An arginine on a loop is the landmark of this site, and the starting binder lines up a row of aspartates to meet it. The target is a 3-hydroxylacyl-ACP dehydratase from Pseudonocardiaceae, and the binder is a 74-residue helical miniprotein with a long tail.

Target sequence: MSFYLVDRIDSLIPGQSVLARKSLSGNEDYWRWDGGSAHLPAELLLESLCQAGSWLVLASTDFGRRAALLSVDEVDCPGTARAGDVLRIHGSVESLGERTAALSGVVSVRGTPVLAARGILCALVPAARLEDPAHTMRRYEALCGRERST

Starting binder: MSKKLKKLVKKLIKEMKKFDKSDESTDKLIDIIDKIIEEYVEENGQKNINKFLRKVYKKLGKASGIMGGEDVNN

Backbone model:
Amino acid sequence: MSFYLVDRIDSLIPGQSVLARKSLSGNEDYWRWDGGSAHLPAELLLESLCQAGSWLVLASTDFGRRAALLSVDEVDCPGTARAGDVLRIHGSVESLGERTAALSGVVSVRGTPVLAARGILCALVPAARLEDPAHTMRRYEALCGRERST
Amino acid sequence: MSKKLKKLVKKLIKEMKKFDKSDESTDKLIDIIDKIIEEYVEENGQKNINKFLRKVYKKLGKASGIMGGEDVNN
């Protein structure tokens, strides 16, 4: 299975936005070392936003479609994330069409942005081709926690 | 990777270099992505498809120039 860069969905409004998080333990194998300290590479910060965005697209399409990145209009990396940090990942729908979605978002650590992106153009691909729908739903429910509406 | 899948991935990269964000250009890319997914599933089922697609999208990022090709490619 691929590595996960989202470990909780704090809130999600289908068609609008997602707020998610990832706790960085420091035991992962993808850290970039820069002379005495490690940080999460910018491409993995963007990946965390894209994973949260894919959950947003899934929830916005009745779990029928998953997002695959095609292009990004603008990315800014104003900060760094290190072991012990919690990524706060905020994704928003700019547009949602039949075959594409455009997203934007910000990844923050303790309220300070470490990555921002807009014009994230994604292909919408059939989710069931990539994963069993029952497994996808179980992962989504686990990320949302145990609280359910009755 | 099969010969069929290699040919489709090469086609995707070629079309990404021509990508101009128009609906027609976007549809061409999505059509090829759909064919790659279908062919992979036919040959391998869903096993490791996400790892495979991550490698394909990394090559796409180099071809498209997303964040200089290597920084935020996925």

Every structure and binding effect here is computed, and none is measured. The arginine is target R99, which faces the binder's second helix. Nearby lie a target strand carrying L69 and L70 and a target helix carrying R129 and L130. Each round mutates the incumbent, the best design so far, and is compared with it.

## Round 1: The tail

If M67->W, D71->Y and V72->I were the only differences, would binding remain the same? Yes, the prediction is about level, so the starting design stays.

Binder position 67 trades target V75 for E43 and L69, and I72 reaches target A42. Y71 removes a negative charge near target E43 but only grazes V75. Binder E38 loses its salt bridge to target R129, so gains and losses may cancel.

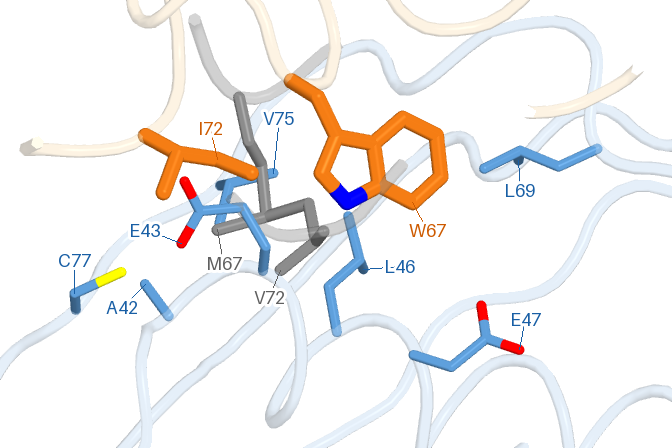
V72->I and M67->W near target A42, E43, L69 and V75, with old side chains gray, new ones orange and target residues blue. Each close-up shows one of several predicted models, with close polar atoms joined by dashes; a bond that most other predictions lack is treated as absent in the text.

## Round 2: Positions 41, 46 and 74

Do V41->N, Q46->M and N74->D impair binding? No, predicted binding improves, and all three carry forward in the new incumbent.

On the second helix, V41 rested against target R129, whereas N41 hydrogen-bonds to its backbone. In the following loop, M46 gives up glutamine's hydrogen bonds and lies along target R129, L130 and E131, a natural role for a flexible, nonpolar chain. D74 merely brushes target S2. The binder also repositions, bringing its M16 to target L70 and its Y57 to the backbone of target L69. No single mutation can take the credit.

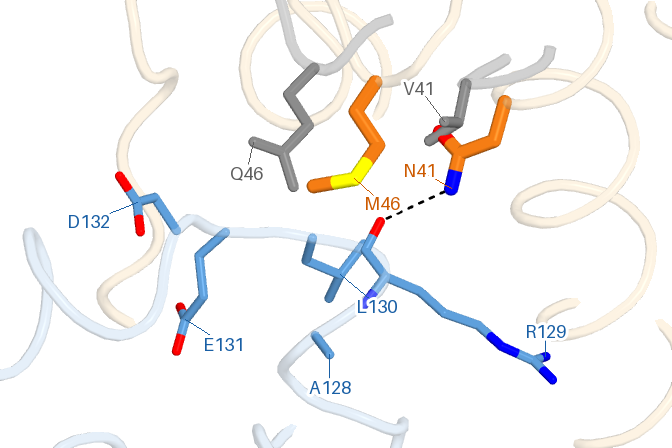
Q46->M and V41->N beside target residues A128 to D132.

## Round 3: Positions 16, 31 and 66

Do M16->Y, D31->E and I66->H reduce binding? Yes, predicted binding falls.

Y16, on the first helix, keeps contact with target L70 and adds a hydrogen bond to its backbone. But E31 drops the salt bridge to target R99, as does the binder's unchanged D34. In the tail, H66 abandons isoleucine's contacts with target R66, A68 and L130. These losses probably outweigh the new bond.

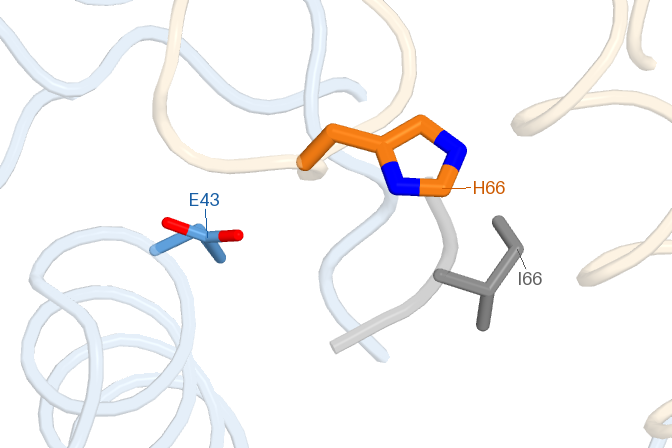
I66->H, shown with target E43.

## Round 4: Positions 21, 37 and 41

With K21->T, I37->W and N41->Q, would binding remain the same? No, it is predicted to drop sharply, and the binder can no longer be placed reliably.

In the incumbent, K21 pairs with target D73, I37 nestles against target V125, R129 and L130, and N41 bonds to the R129 backbone. Lost charge, added bulk or a longer amide could each be responsible.

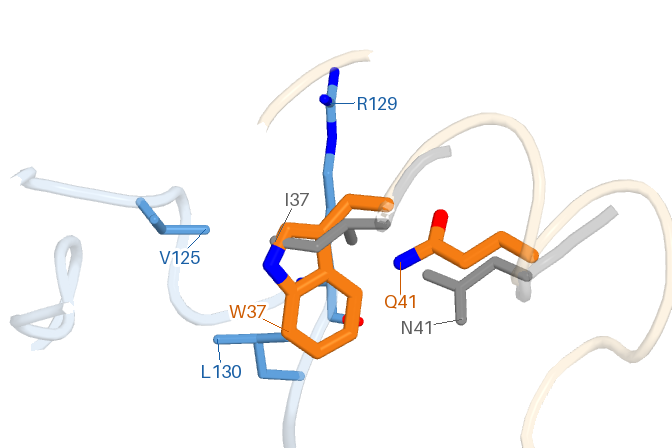
I37->W and N41->Q beside target V125, R129 and L130.

## Round 5: The middle of the second helix

Does D34->L impair binding? No, it improves predicted binding and joins the incumbent.

D34 formed a salt bridge with target R99, while leucine settles against target V125. Binder D27 and D31 still pair with the arginine, so covering a nonpolar patch is plausibly worth more than another charge. Elsewhere, binder N41 gains side-on contact with target R129, K62 bonds to the backbone of target L70, and I66 reaches target C50.

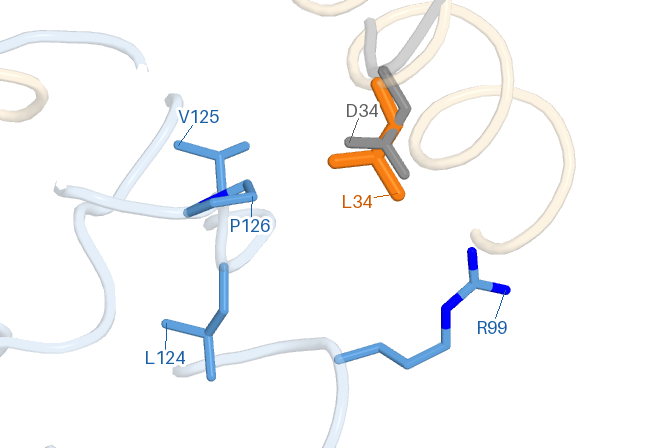
D34->L among target R99, L124, V125 and P126.

## Round 6: A glutamate in the tail

Does E70->F reduce binding? Yes, the model predicts weaker binding.

Binder E70 hydrogen-bonds to target Y4 and H135 and forms a salt bridge with R139, despite the like charge of nearby E131. Phenylalanine finds contacts with target Y4, W55, E131 and T136, but its ring cannot replace those polar bonds. This spot seems to prefer a carboxylate.

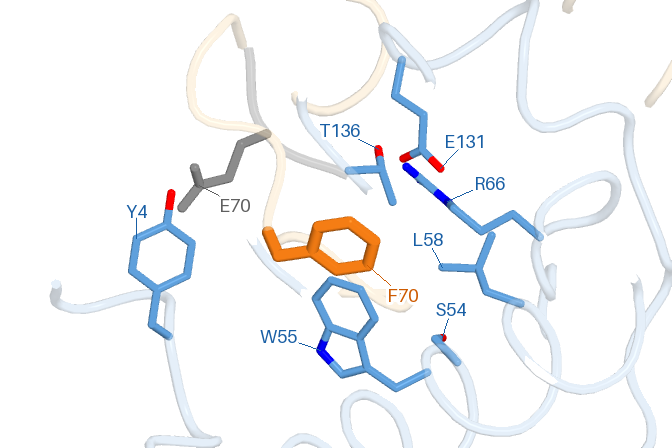
E70->F with target Y4, W55, E131 and T136.

## Round 7: Positions 16, 64 and 70

If M16->L, S64->H and E70->F came together, would binding remain the same? No, it is predicted to decrease.

L16 still touches target L70. In the tail, H64 loses the hydrogen bond that serine's backbone made to target E47, and F70 only skims target E47 and Q51. Since E70->F is unfavorable alone, this says little about the other two mutations.

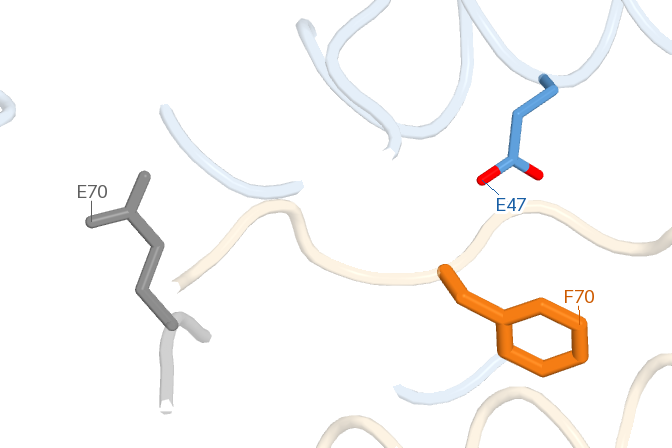
E70->F near target E47.

## Round 8: The ring after the first helix

Does F19->W impair binding? Yes, predicted binding is impaired.

Tryptophan touches the same target residues as phenylalanine: L70, S71 and L121. However, binder M16 and L29 both lose target L70, which suggests that the larger ring crowds its neighbors away.

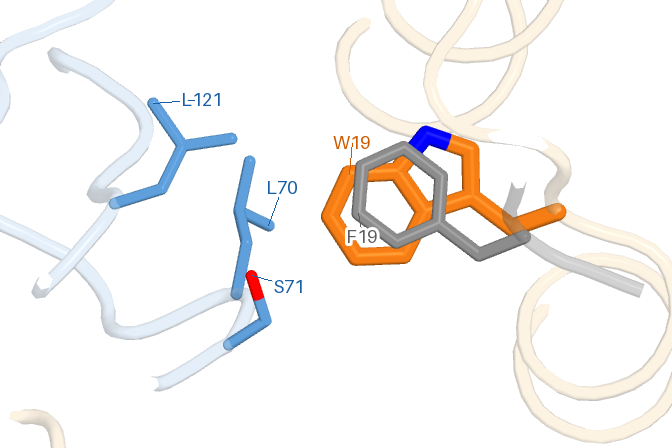
F19->W against target L70, S71 and L121.

## Round 9: The end of the first helix

Does M16->I reduce binding? Yes, computed binding declines.

Methionine rests on target L70, which the shorter, branched isoleucine hardly reaches. The tail also rearranges, gaining contacts with target L69 while binder I66 lets go of target C50 and S54. Reach may matter here, though tyrosine and leucine both kept the L70 contact in earlier combinations.

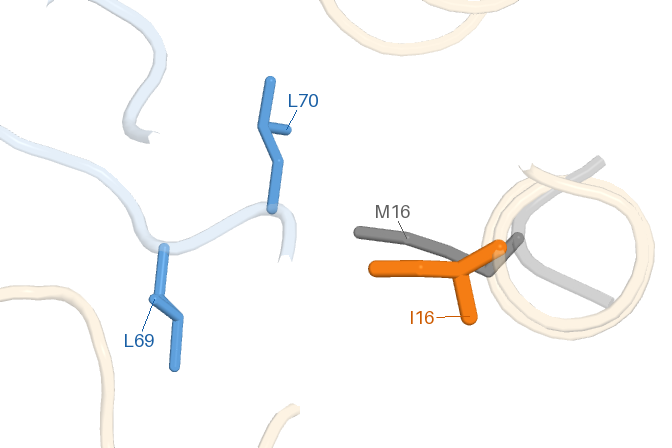
M16->I beside target L69 and L70.

## Round 10: Positions 19, 37 and 63

Would binding remain the same with F19->I, I37->K and A63->W? No, the prediction is far worse, with no trustworthy binding arrangement.

The mutations remove the ring beside target L70 and L121, put a positive charge near target L130 and R129, and replace a small tail residue against target E47 with a very large one. Any could be costly.

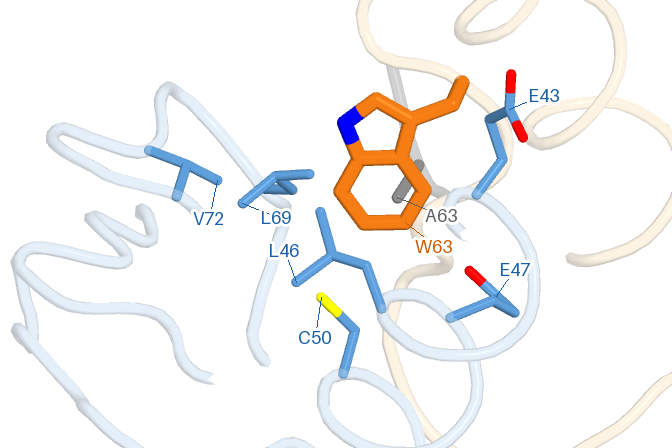
A63->W among target E43, L46, E47, C50 and L69.

## Round 11: Positions 21, 46 and 53

Do K21->L, M46->L and L53->T impair binding? Yes, severely in the model, which cannot settle on a complex.

Position 21 loses the charge that paired with target D73. M46, which spanned target R129 to D132, becomes branched, and L53, on the third helix against target L130, becomes smaller and more polar. Their effects cannot be separated here.

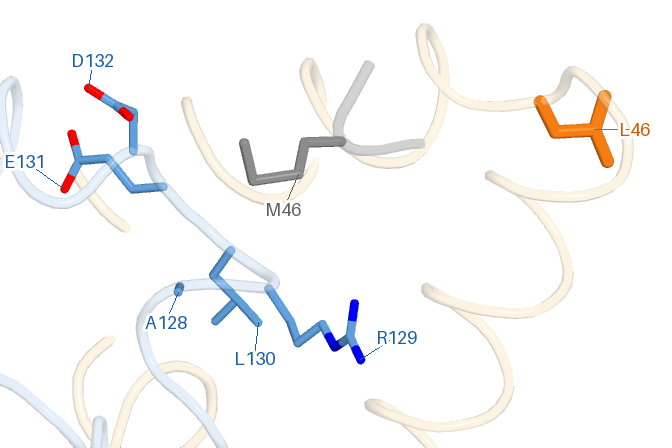
M46->L beside target residues A128 to D132.

## Round 12: The lysine by itself

Does K21->L alone reduce binding? Yes, predicted binding falls steeply, again without a dependable placement.

Leucine cannot form this loop lysine's salt bridge to target D73. That pair looks like an anchor, and its loss could be enough to explain rounds 4 and 11.

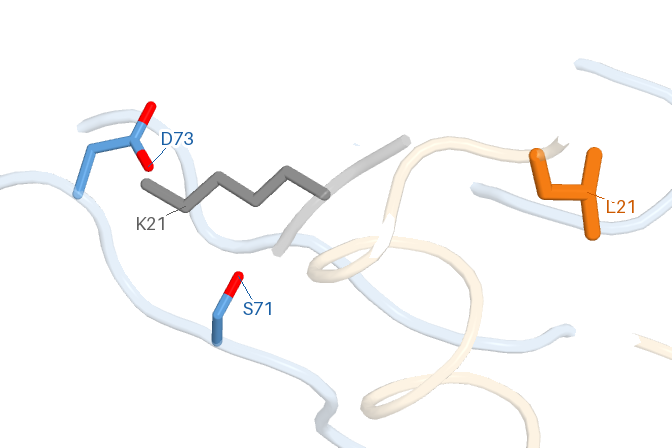
K21->L near target S71 and D73.

## Round 13: A light contact

If I33->S were the only difference, would binding remain the same? No, a large decrease is predicted.

I33, on the second helix, only brushes target A68, L70, A123 and V125, and serine makes no lasting contact. The binder moves, and its F19 loses target L70 and S71. Isoleucine may fill space between these nonpolar groups or support the binder's own fold.

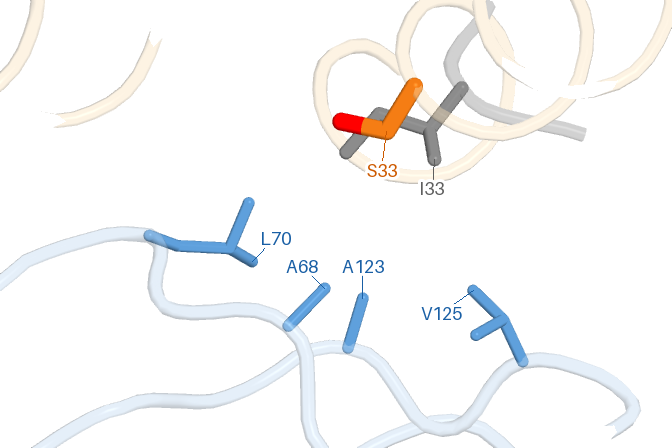
I33->S facing target A68, L70, A123 and V125.

## Round 14: Positions 46, 49 and 66

Do M46->L, I49->Y and I66->T impair binding? Yes, predicted binding is much weaker.

L46 keeps target L130 and E131 but loses R129 and D132, while Y49 still meets target L130. I66 sat among target C50, A67, A68, L69 and C122. The more polar threonine leaves that pocket and just grazes target E43 and E47. The binder also changes position, so blame is hard to assign.

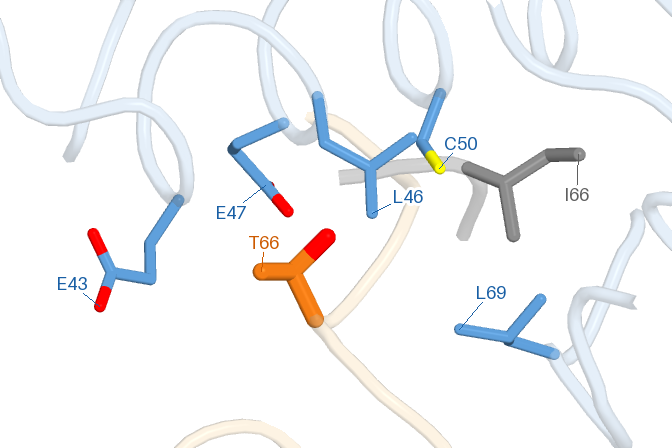
I66->T near target E43, E47, C50 and L69.

## Round 15: The tyrosine on the third helix

Does Y57->I reduce binding? Yes, the predicted loss is large.

Tyrosine lies against target L69 and hydrogen-bonds to its backbone. Isoleucine, shorter and without a hydroxyl, does neither. Binder E70 also loses contacts with target E131 and R139, hinting that Y57 helps position the tail.

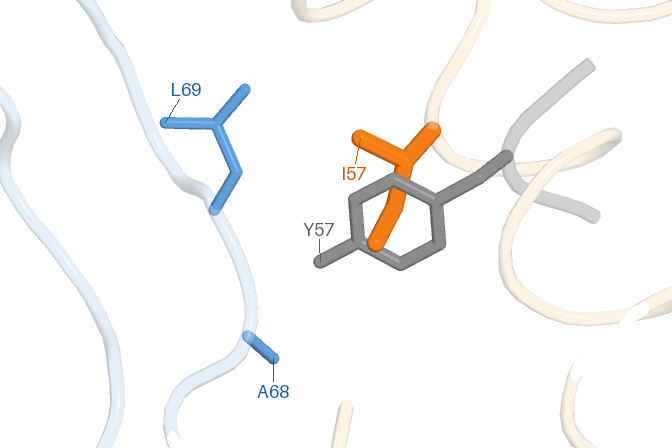
Y57->I beside target A68 and L69.

## Round 16: Position 49 by itself

With only I49->Y, would binding remain the same? No, it is predicted to decrease greatly.

Both side chains reach target L130 from the third helix. With tyrosine, though, binder N50 and K62 lose their hydrogen bonds to the backbones of target L130 and L70, respectively. The ring is probably too bulky, which could also account for round 14.

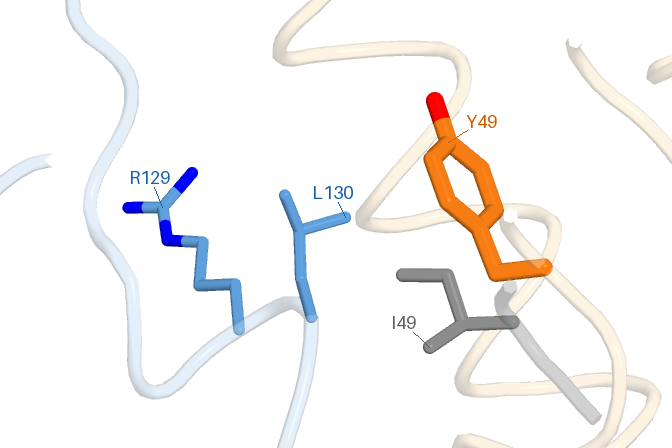
I49->Y next to target R129 and L130.

## Round 17: Positions 33, 66 and 69

Do I33->N, I66->V and G69->E impair binding? Yes, the prediction is far poorer, and no convincing complex emerges.

Position 33 again turns polar, and the side chain in the pocket by target C50 shrinks. Binder G69, lightly touching target R66, E131 and R139, gains bulk and charge. Round 13 makes position 33 a suspect, without clearing the others.

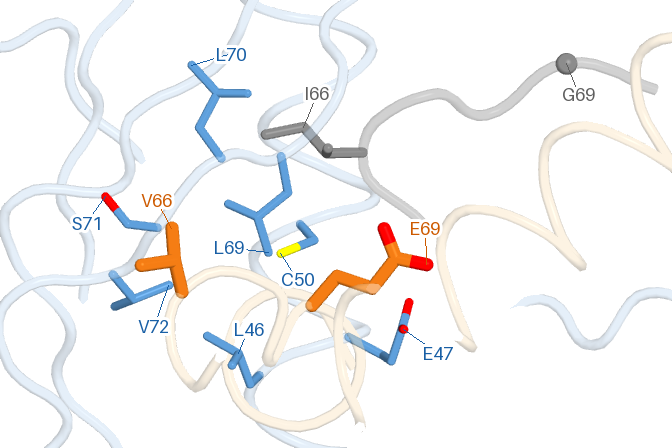
I66->V and G69->E, with target E47, C50, L69 and L70.

## Round 18: Back to position 34

Does L34->E reduce binding? Yes, predicted binding weakens.

Glutamate restores the salt bridge to target R99 but gives up target V125, and the N41, K62 and I66 contacts gained in round 5 disappear. Leucine outperforms both acids, apparently because nonpolar contact counts for more here.

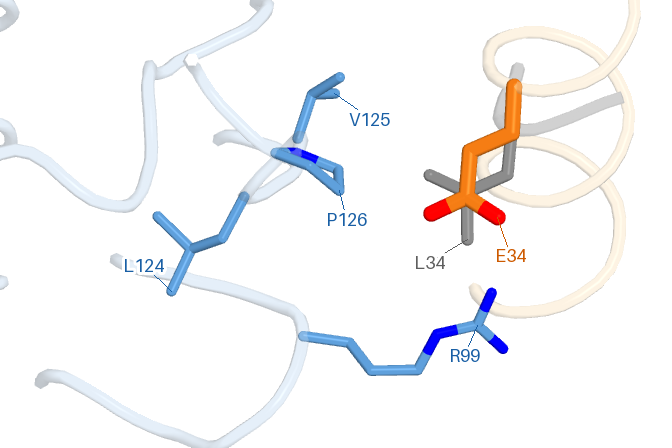
L34->E among target R99, L124, V125 and P126.

## What this target wants

The best design is the round 5 incumbent, carrying D34->L, V41->N, Q46->M and N74->D. It is predicted to bind far better than the start, with a confidently modelled interface.

Final binder: MSKKLKKLVKKLIKEMKKFDKSDESTDKLIDIILKIIEEYNEENGMKNINKFLRKVYKKLGKASGIMGGEDVND

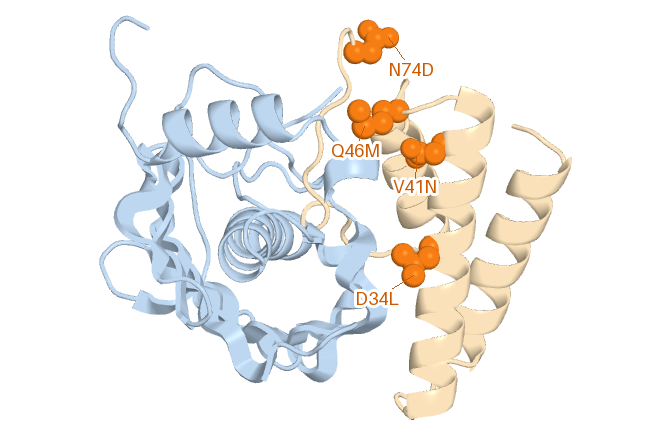
The whole final complex, with the target pale blue, the binder pale orange and side chains that differ from the start as orange spheres.

The predictions favor a nonpolar center with closely fitted side chains. On the binder, that means M16 and F19 against target L70, I33 beside them, L34 on target V125, and I49 on target L130. I37, N41, M46, L53 and I66 also sit at the modelled interface, but were changed only in combinations, so their individual worth is less certain.

Around that center, the predictions favor specific polar partners: binder K21 for target D73, Y57 for the target L69 backbone, and E70 for target Y4, H135 and R139. Binder D27 and D31 supply the acids for target R99.

The changes to avoid, on these predictions, are extra bulk at binder positions 19 and 49, isoleucine at 16, a polar residue at 33, an acid at 34, and nonpolar replacements that erase the bonds made by K21, Y57 or E70.